The target is a Fusarium protein annotated as containing the N-terminal domain of azaphilone pigments biosynthesis cluster protein L. The sequence used may be just one domain.

Target sequence: MDGLSVAASCIAVIQAADQTYKIISQFVRDCKEAKSDLGAVSQELSTLTKILTQLKDIVPDGGGFADSELTNNTKRDIRDIISSCSVVAREIEDVLSGHEGRLAALSWATRGKRKVATSKVLLETNRRALSLAVDTITIATA

Starting binder, a 63-residue minibinder with two helices: MSRRRRRRLRRYLFFRFRAFRHVVLKGTFYVLFGGDDDDLREAARAMDELEREFRREARRRRD

Structure prediction before any mutation:
């Protein structure tokens, strides 16, 4: 079930965040009223990418440590949080994709703004959780 | 810090991190399937409180 390493999961989300950033940029061209809200999401995605890069570098792919059972459980918890980031990025992409011109404004007014606001809260929460994971690993390996 | 104290700190912080994971997964469910805005705000407040407890405990046990 959990086939991806933490590093592979980080890379996958970094790629998803880049895709979502491009979709946001395209959407804002057709719906200027969304610029502020989606700009905030883009900033969260950028910060998340930086944290995921740090996390990728400090969590080993192999697991042969003396207390590996505790380490494996922690890796699984971290992967679950990383997976949440991927889900949220895909939800943002889905709500924004395929709309041009007046359809972008309609999509934003009916569904986009609320979904994005909810997704932004979760992205921020996930960013904070992953920052804590980096801090915890740093303490544990000190 | 002694190796024994470092090991105890690590174990405690990772145990607390499981609670953080559960709140994140609950928030993911609300994003996917919708929910009441009040429920989302409650989850966000719970996350804030948990983060503050986590960071306070990390500082206390490190010192």
């Amino acid at each position: 079930m959990d086939g991806l390493s933490v590093a592979a999961s980080c890379i996958a989300v970094i790629q998803a965040a880049d895709q979502t950033y491009k979709i946001i940029s395209q959407f804002v061209r057709d719906c200027k009223e969304a610029k502020s809200d989606l700009g905030a999401v883009s900033q969260e995605l950028s910060t998340l990418t930086k944290i995921l890069t740090q996390l990728k570098d400090i969590v080993p792919d192999g697991g042969g440590f003396a207390d590996s059972e505790l380490t494996n459980n922690t890796k699984r918890d971290i992967r679950d949080i990383i997976s949440s980031c991927s889900v949220v990025a895909r939800e943002i992409e889905d709500v924004l994709s395929g709309h041009e011109g007046r359809l972008a404004a309609l999509s934003w007014a009916t569904r986009g703004k609320r979904k994005v606001a909810t997704s932004k809260v979760l992205l921020e929460t996930n960013r904070r959780a992953l920052s804590l994971a980096v801090d915890t690993i740093t303490i544990a390996t000190a | 810090m002694s190796r024994r104290r470092r090991r105890r700190l690590r174990r405690y912080l990772f145990f607390r991190f499981r609670a953080f994971r559960h709140v994140v997964l609950k928030g993911t469910f609300y994003v996917l399937f919708g929910g009441d805005d009040d429920d989302l705000r409650e989850a966000a407040r719970a996350m804030d409180e948990l983060e503050r407890e986590f960071r306070r405990e990390a500082r206390r046990r490190r010192d």

The site is mostly helical, spanning target residues Phe65 to Glu91 and Arg114 to Ala142, and mixes nonpolar and charged side chains. Every structure and outcome here is computed, and no affinity has been measured. Each design mutates the template, the best binder so far, and is compared with it.

## Design 1

Problem: After p.Glu51His, how well is the binder predicted to bind?

Solution: Less well in the prediction, so the template stays. Glu51, in helix 2, forms a salt bridge with target Arg128 and touches target Leu132. Histidine lacks the negative charge, a plausible cost, though the variant cannot be placed reliably.

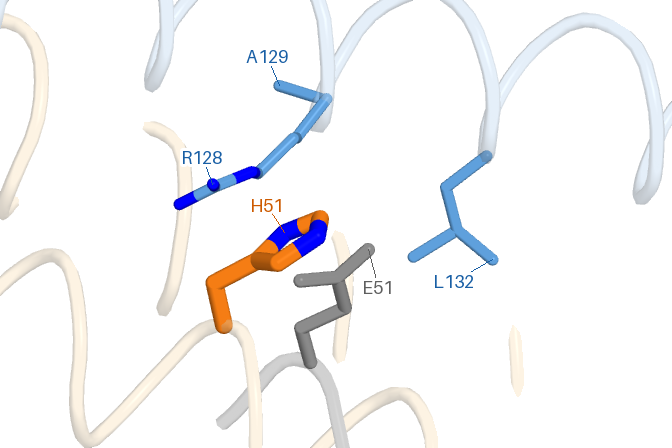
p.Glu51His near target Arg128 and Leu132, with the old side chain gray, the new one orange and target residues blue. The close-ups each come from a single predicted structure, whose polar contacts are dashed; the text follows the consensus of the predictions, so the two can differ.

## Design 2

Problem: Should we worry that p.Thr28Trp harms binding?

Solution: Yes, binding is predicted to worsen, and the mutation is dropped. Thr28, in helix 1, hydrogen-bonds to target Ser84 and rests against target Val87. Tryptophan's position is uncertain, but it has no hydroxyl and may be too bulky.

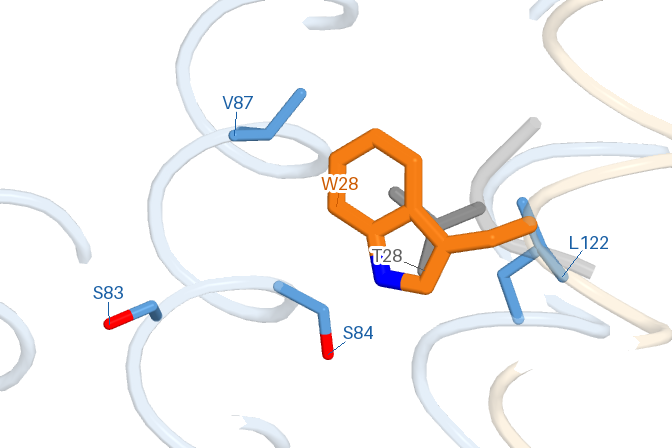
p.Thr28Trp near target Ser84, Val87 and Leu122.

## Design 3

Problem: Are p.His22Arg, p.Gly27Thr and p.Phe54Trp together a help, a hindrance or neither?

Solution: A predicted help, and all three enter the template. In helix 1, Thr27 packs against target Leu122, which glycine only grazed, while position 22 has no lasting contact either way. In helix 2, Trp54 extends phenylalanine's contact with target Leu132 to Asp135 and Thr136. Binder Val24 also reaches target Thr125. Fuller packing may explain the gain, but no mutation is tested alone.

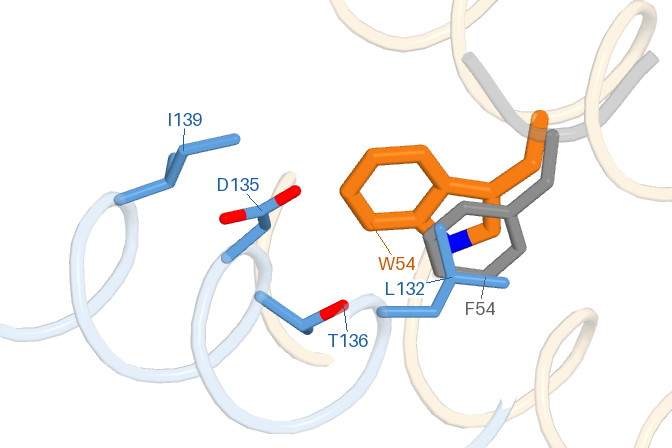
p.Phe54Trp near target Leu132, Asp135 and Thr136.

## Design 4

Problem: Would p.Asp37Glu, p.Asp48Gln and p.Trp54Tyr be a step backward?

Solution: Yes, predicted binding worsens, and the template stands. In helix 2, Asp37 brushes target Arg114, Asp48 pairs with target Arg128, and Trp54 covers target Leu132. No dependable pose emerges, but neutralizing position 48 or shrinking the ring could be responsible.

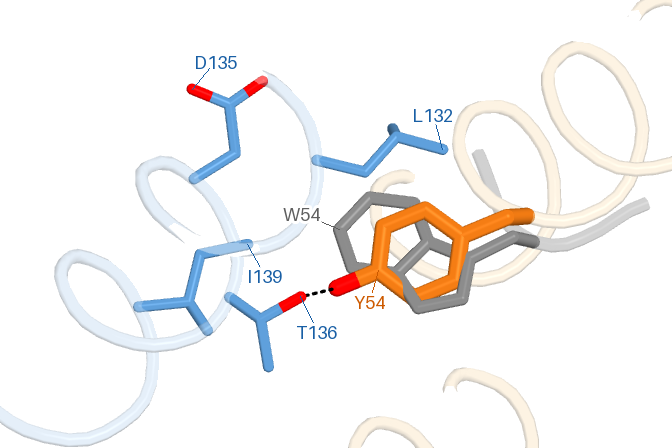
p.Trp54Tyr near target Leu132, Asp135 and Thr136.

## Design 5

Problem: How does the binder fare with p.Phe14Leu, p.Leu25Phe and p.Leu40Ala?

Solution: It is predicted to bind less well, so none is kept. In helix 1, Leu14 retains target Thr74 and Thr136 but loses Leu70 and Ile137. In helix 2, Ala40 retains target Val121 but loses Thr118. New contacts, from binder Phe25 to target Asp80 and binder Asp37 to target Thr118, apparently do not compensate.

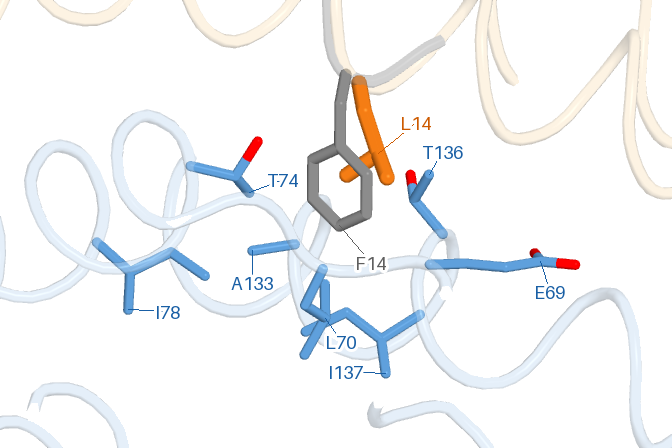
p.Phe14Leu near target Leu70, Thr74, Thr136 and Ile137.

## Design 6

Problem: Is there reason to fear p.Phe14His, p.Val24Leu and p.Val31Gln?

Solution: Yes, predicted binding falls sharply, and the template is unchanged. Along helix 1, Phe14 contacts target Leu70 and Ile137, Val24 meets target Thr125, and Val31 meets target Thr118 and Leu122. The new pose is uncertain, but polar histidine and glutamine may suit these greasy patches poorly.

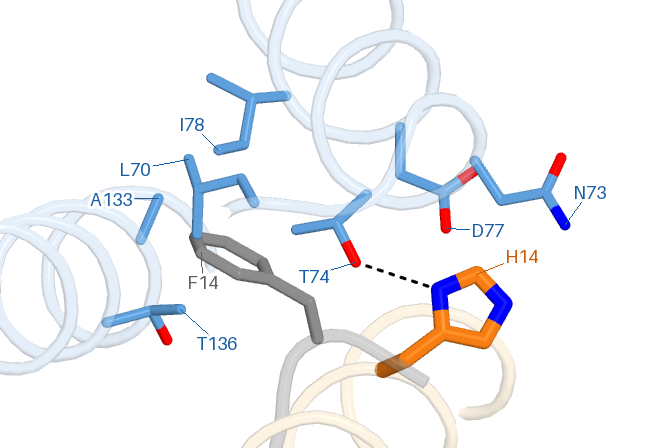
p.Phe14His near target Leu70, Thr74 and Thr136.

## Design 7

Problem: What is the verdict on p.Asp48Tyr with p.Glu51Asp?

Solution: A large predicted hindrance, and both are discarded. Asp48 and Glu51 each form a salt bridge with target Arg128. Tyrosine removes one charge, and the shorter aspartate may hold the other out of reach, although no reliable pose confirms this.

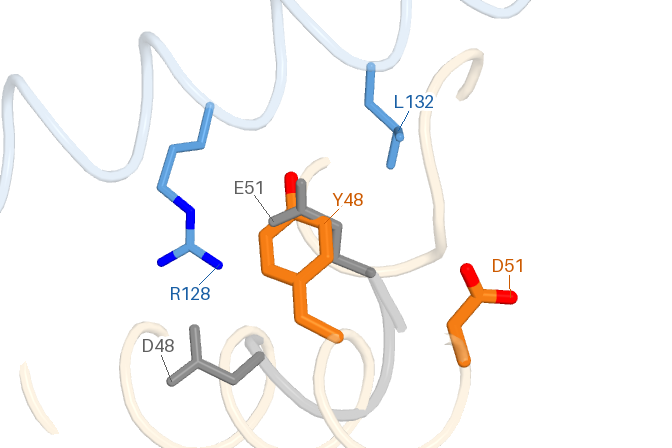
p.Asp48Tyr and p.Glu51Asp, laid onto the template's pose, near target Arg128 and Leu132.

## Design 8

Problem: Does p.Arg18Gly set the binder back?

Solution: No, it is a predicted step forward and joins the template. Arg18, in helix 1, forms a salt bridge with target Asp77, which glycine hardly touches. Binder Leu13 gains target Ile139, but binder Phe14 loses target Ile137, and binder Arg21 nears the like-charged target Arg76. These contacts do not clearly explain the gain; perhaps removing bulk lets the helix settle.

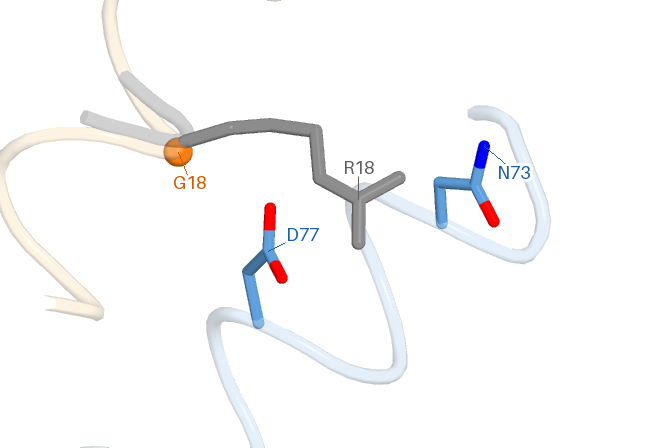
p.Arg18Gly near target Asn73 and Asp77.

## Design 9

Problem: What happens to binding after p.Phe14Leu, p.Thr28Arg and p.Leu32Glu?

Solution: It is expected to be much weaker, so the template stays. Leu14 loses all of phenylalanine's steady contacts. Arg28 trades the hydrogen bond to target Ser84 and nearby packing for a salt bridge with target Asp80. Glu32 gives up target Val87 and Glu91, whose charge may repel it. Helix 1 seems to lose its grip in several places.

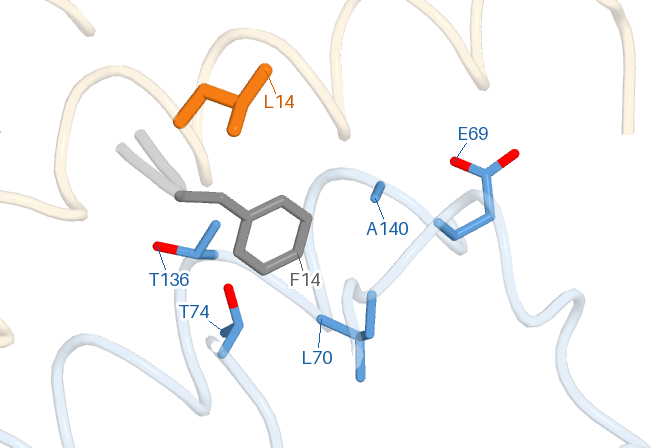
p.Phe14Leu near target Leu70, Thr74 and Thr136.

## Design 10

Problem: Should p.Met1Val worry us?

Solution: Yes, binding is predicted to be far worse, and the mutation is dropped. Neither residue at the binder's N-terminal tip has a steady target contact, so the contacts offer no explanation.

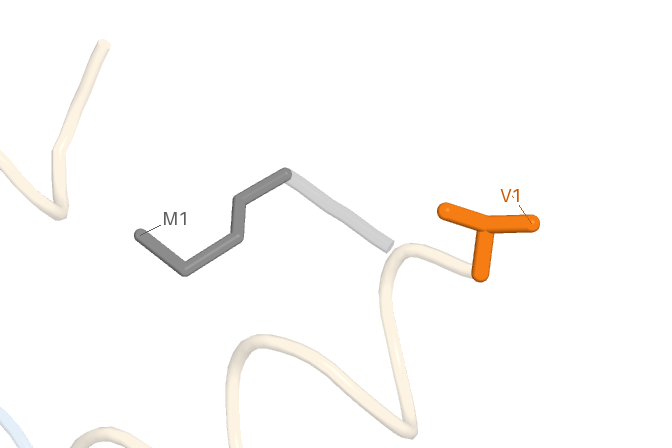
p.Met1Val, with the old binder laid onto the new pose and no target residue close enough to draw.

## Design 11

Problem: Does p.Ala44Gln help, hinder or do neither?

Solution: It hinders greatly in the prediction and is not kept. Ala44, in helix 2, only skims target Arg128, whereas glutamine packs against target Val121 and hydrogen-bonds to target Thr125. Elsewhere, binder Leu25 gains target Asp80, and binder Val31 loses its backbone hydrogen bond to target Lys115. These changes do not readily account for so large a drop.

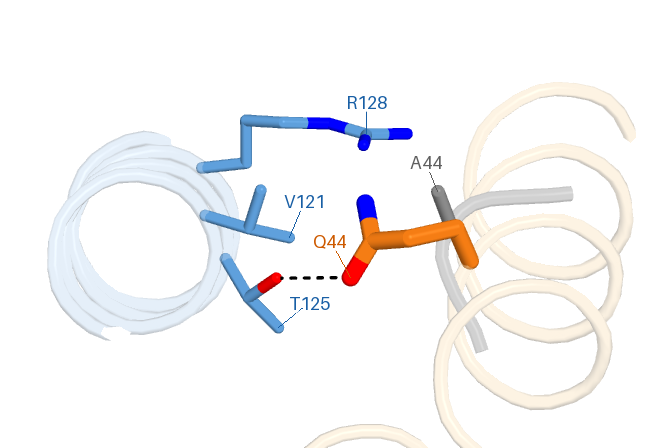
p.Ala44Gln near target Val121, Thr125 and Arg128.

## Design 12

Problem: Would p.Arg10Leu, p.Arg21Gly and p.Val31Pro be a step backward?

Solution: Yes, a large predicted one, and the template stands. Arg10 pairs with target Glu69, Arg21 with target Asp77 and Asp80, and Val31 makes that backbone bond to target Lys115. The variant has no trustworthy pose. Lost salt bridges may contribute, and proline could distort the end of helix 1.

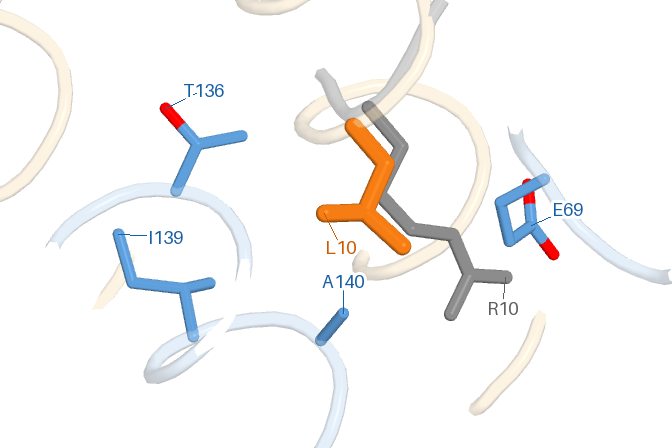
p.Arg10Leu near target Glu69 and Ala140.

## Design 13

Problem: With p.Arg10Phe and p.Arg16Phe, how well is the binder expected to bind?

Solution: Better in the prediction, and both enter the template. Phe10 gives up arginine's salt bridge to target Glu69 and backbone bond to target Ala140, but adds packing against target Ala66, Leu70, Thr136 and Ile137. Binder Arg7 takes over the salt bridge. Position 16 makes no steady contact either way. A ring plausibly suits this largely nonpolar patch, though neither mutation is isolated.

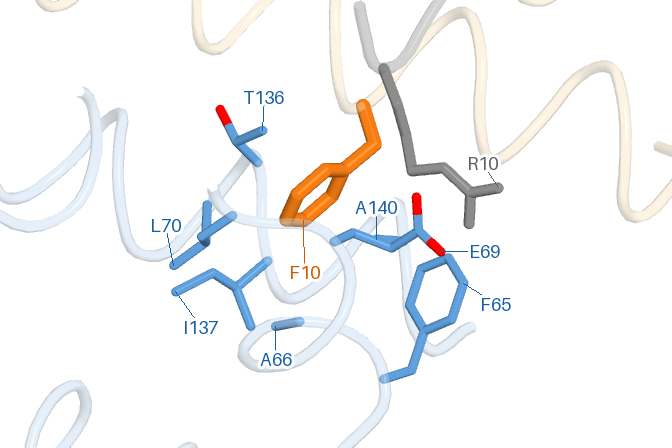
p.Arg10Phe near target Ala66, Glu69, Leu70, Ile137 and Ala140.

## Design 14

Problem: Should we be concerned about p.Phe14Leu, p.Ala44Gln and p.Glu57Ala?

Solution: No, they are predicted to enhance binding, and all are carried forward. Leu14 keeps target Leu70, Thr74 and Thr136 but loses Ile78, Ala133 and Ile137. Gln44 again meets target Val121 and hydrogen-bonds to Thr125. Position 57, in helix 2, has no steady contact before or after. Leu14 and Gln44 both appeared in poorer designs, so context, perhaps the neighboring Phe10, seems to matter. The contacts do not identify the cause.

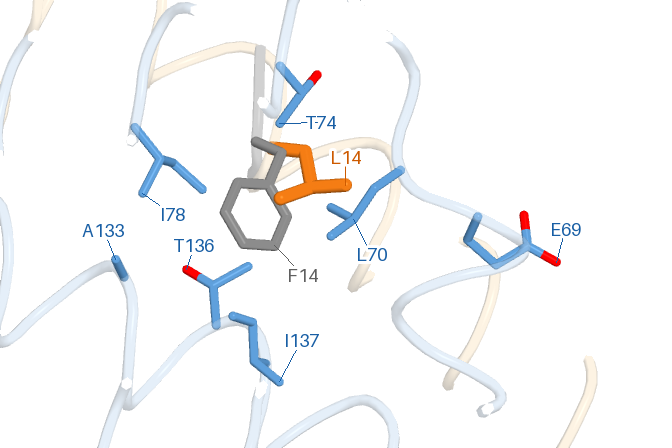
p.Phe14Leu near target Leu70, Thr74, Ile78 and Thr136.

## Design 15

Problem: Are p.Phe20Asp and p.Asp37Ala a help, a hindrance or neither?

Solution: A severe predicted hindrance, so both are discarded. Phe20, in helix 1, lies against target Ala129 and Leu132, and Asp37 forms a salt bridge with target Arg114. The pose becomes uncertain. Putting charge on a nonpolar surface and losing the bridge could both hurt.

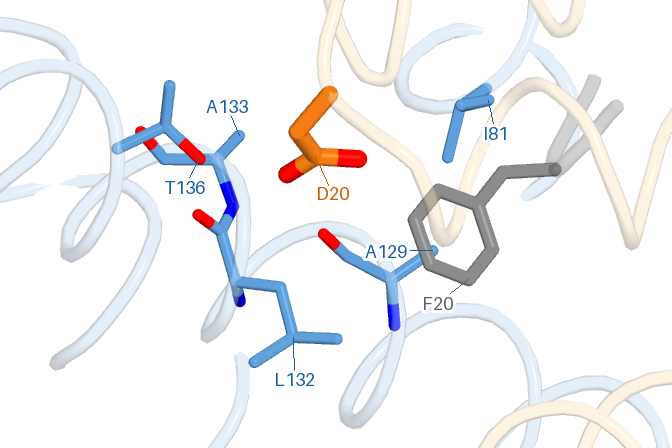
p.Phe20Asp, laid onto the template's pose, near target Ala129 and Leu132.

## Design 16

Problem: Does p.Phe20Ser move the binder backward?

Solution: Yes, predicted binding is much worse, and the template stays. Serine loses target Ala129 and Leu132. Binder Leu14 and Phe17 also shed contacts, and binder Gly18 loses a backbone hydrogen bond to target Asp77. This lone mutation suggests that nonpolar bulk at position 20 helps seat helix 1.

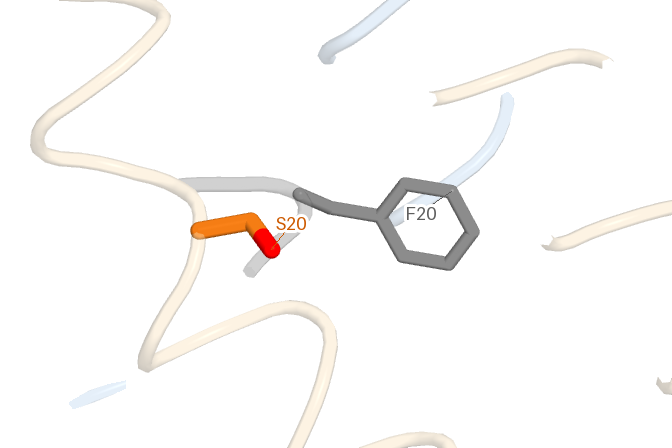
p.Phe20Ser, with the old binder laid onto the new pose and no target residue close enough to draw.

## Design 17

Problem: How does binding look after p.Arg21Gly, p.Leu32Asn and p.Glu51Phe?

Solution: It is predicted to be far weaker, and none is kept. Gly21 loses the salt bridges to target Asp77 and Asp80, and Asn32 loses target Val87 and Glu91. Phe51 still touches target Leu132 but no longer pairs with Arg128. Added packing by binder Phe10 and Phe17 apparently cannot offset these losses.

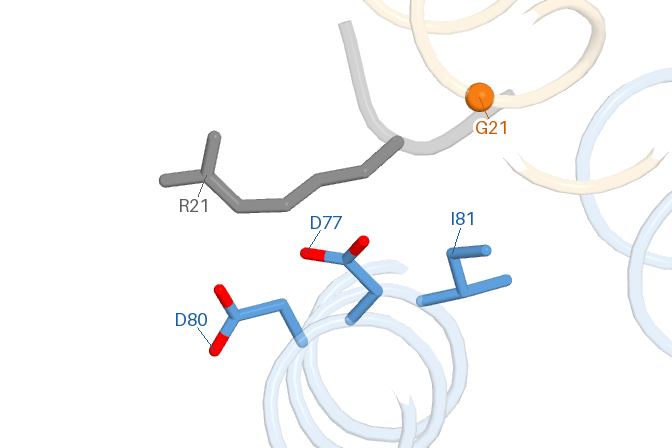
p.Arg21Gly near target Asp77, Asp80 and Ile81.

## What the target wants

Design 14 is the best overall, with a confidently modelled interface and far better predicted binding than the starting binder.

Final sequence: MSRRRRRRLFRYLLFFFGAFRRVVLKTTFYVLFGGDDDDLREAQRAMDELEREWRRAARRRRD

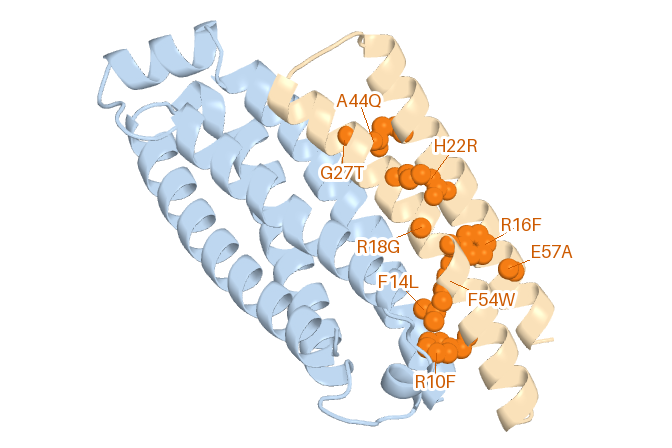
The final complex, with the target pale blue, the binder pale orange and side chains that differ from the start as orange spheres.

The predictions favor nonpolar packing along both binder helices: Phe10 against target Ile137 and Ala140, Leu14 against target Leu70, Phe17 and Phe20 around target Leu132, and Trp54 across target Leu132 to Ile139. They also favor compact Thr27, Thr28 and Val31 around target Leu122, with Thr28 hydrogen-bonding to target Ser84 and Leu32 covering target Val87.

The favored designs keep binder Arg21 opposite target Asp77 and Asp80, binder Asp48 and Glu51 opposite target Arg128, and binder Asp37 near target Arg114. Not every salt bridge is needed, since glycine outperforms arginine at binder position 18.

The predictions argue against small polar or charged residues at binder position 20, bulk at 28 and removal of the charge at 51. With less certainty, because the mutations come in groups, they disfavor glycine at 21, polar residues at 31 and 32, proline at 31 and a neutral residue at 48. Leu14 and Gln44 are favored only in the final combination.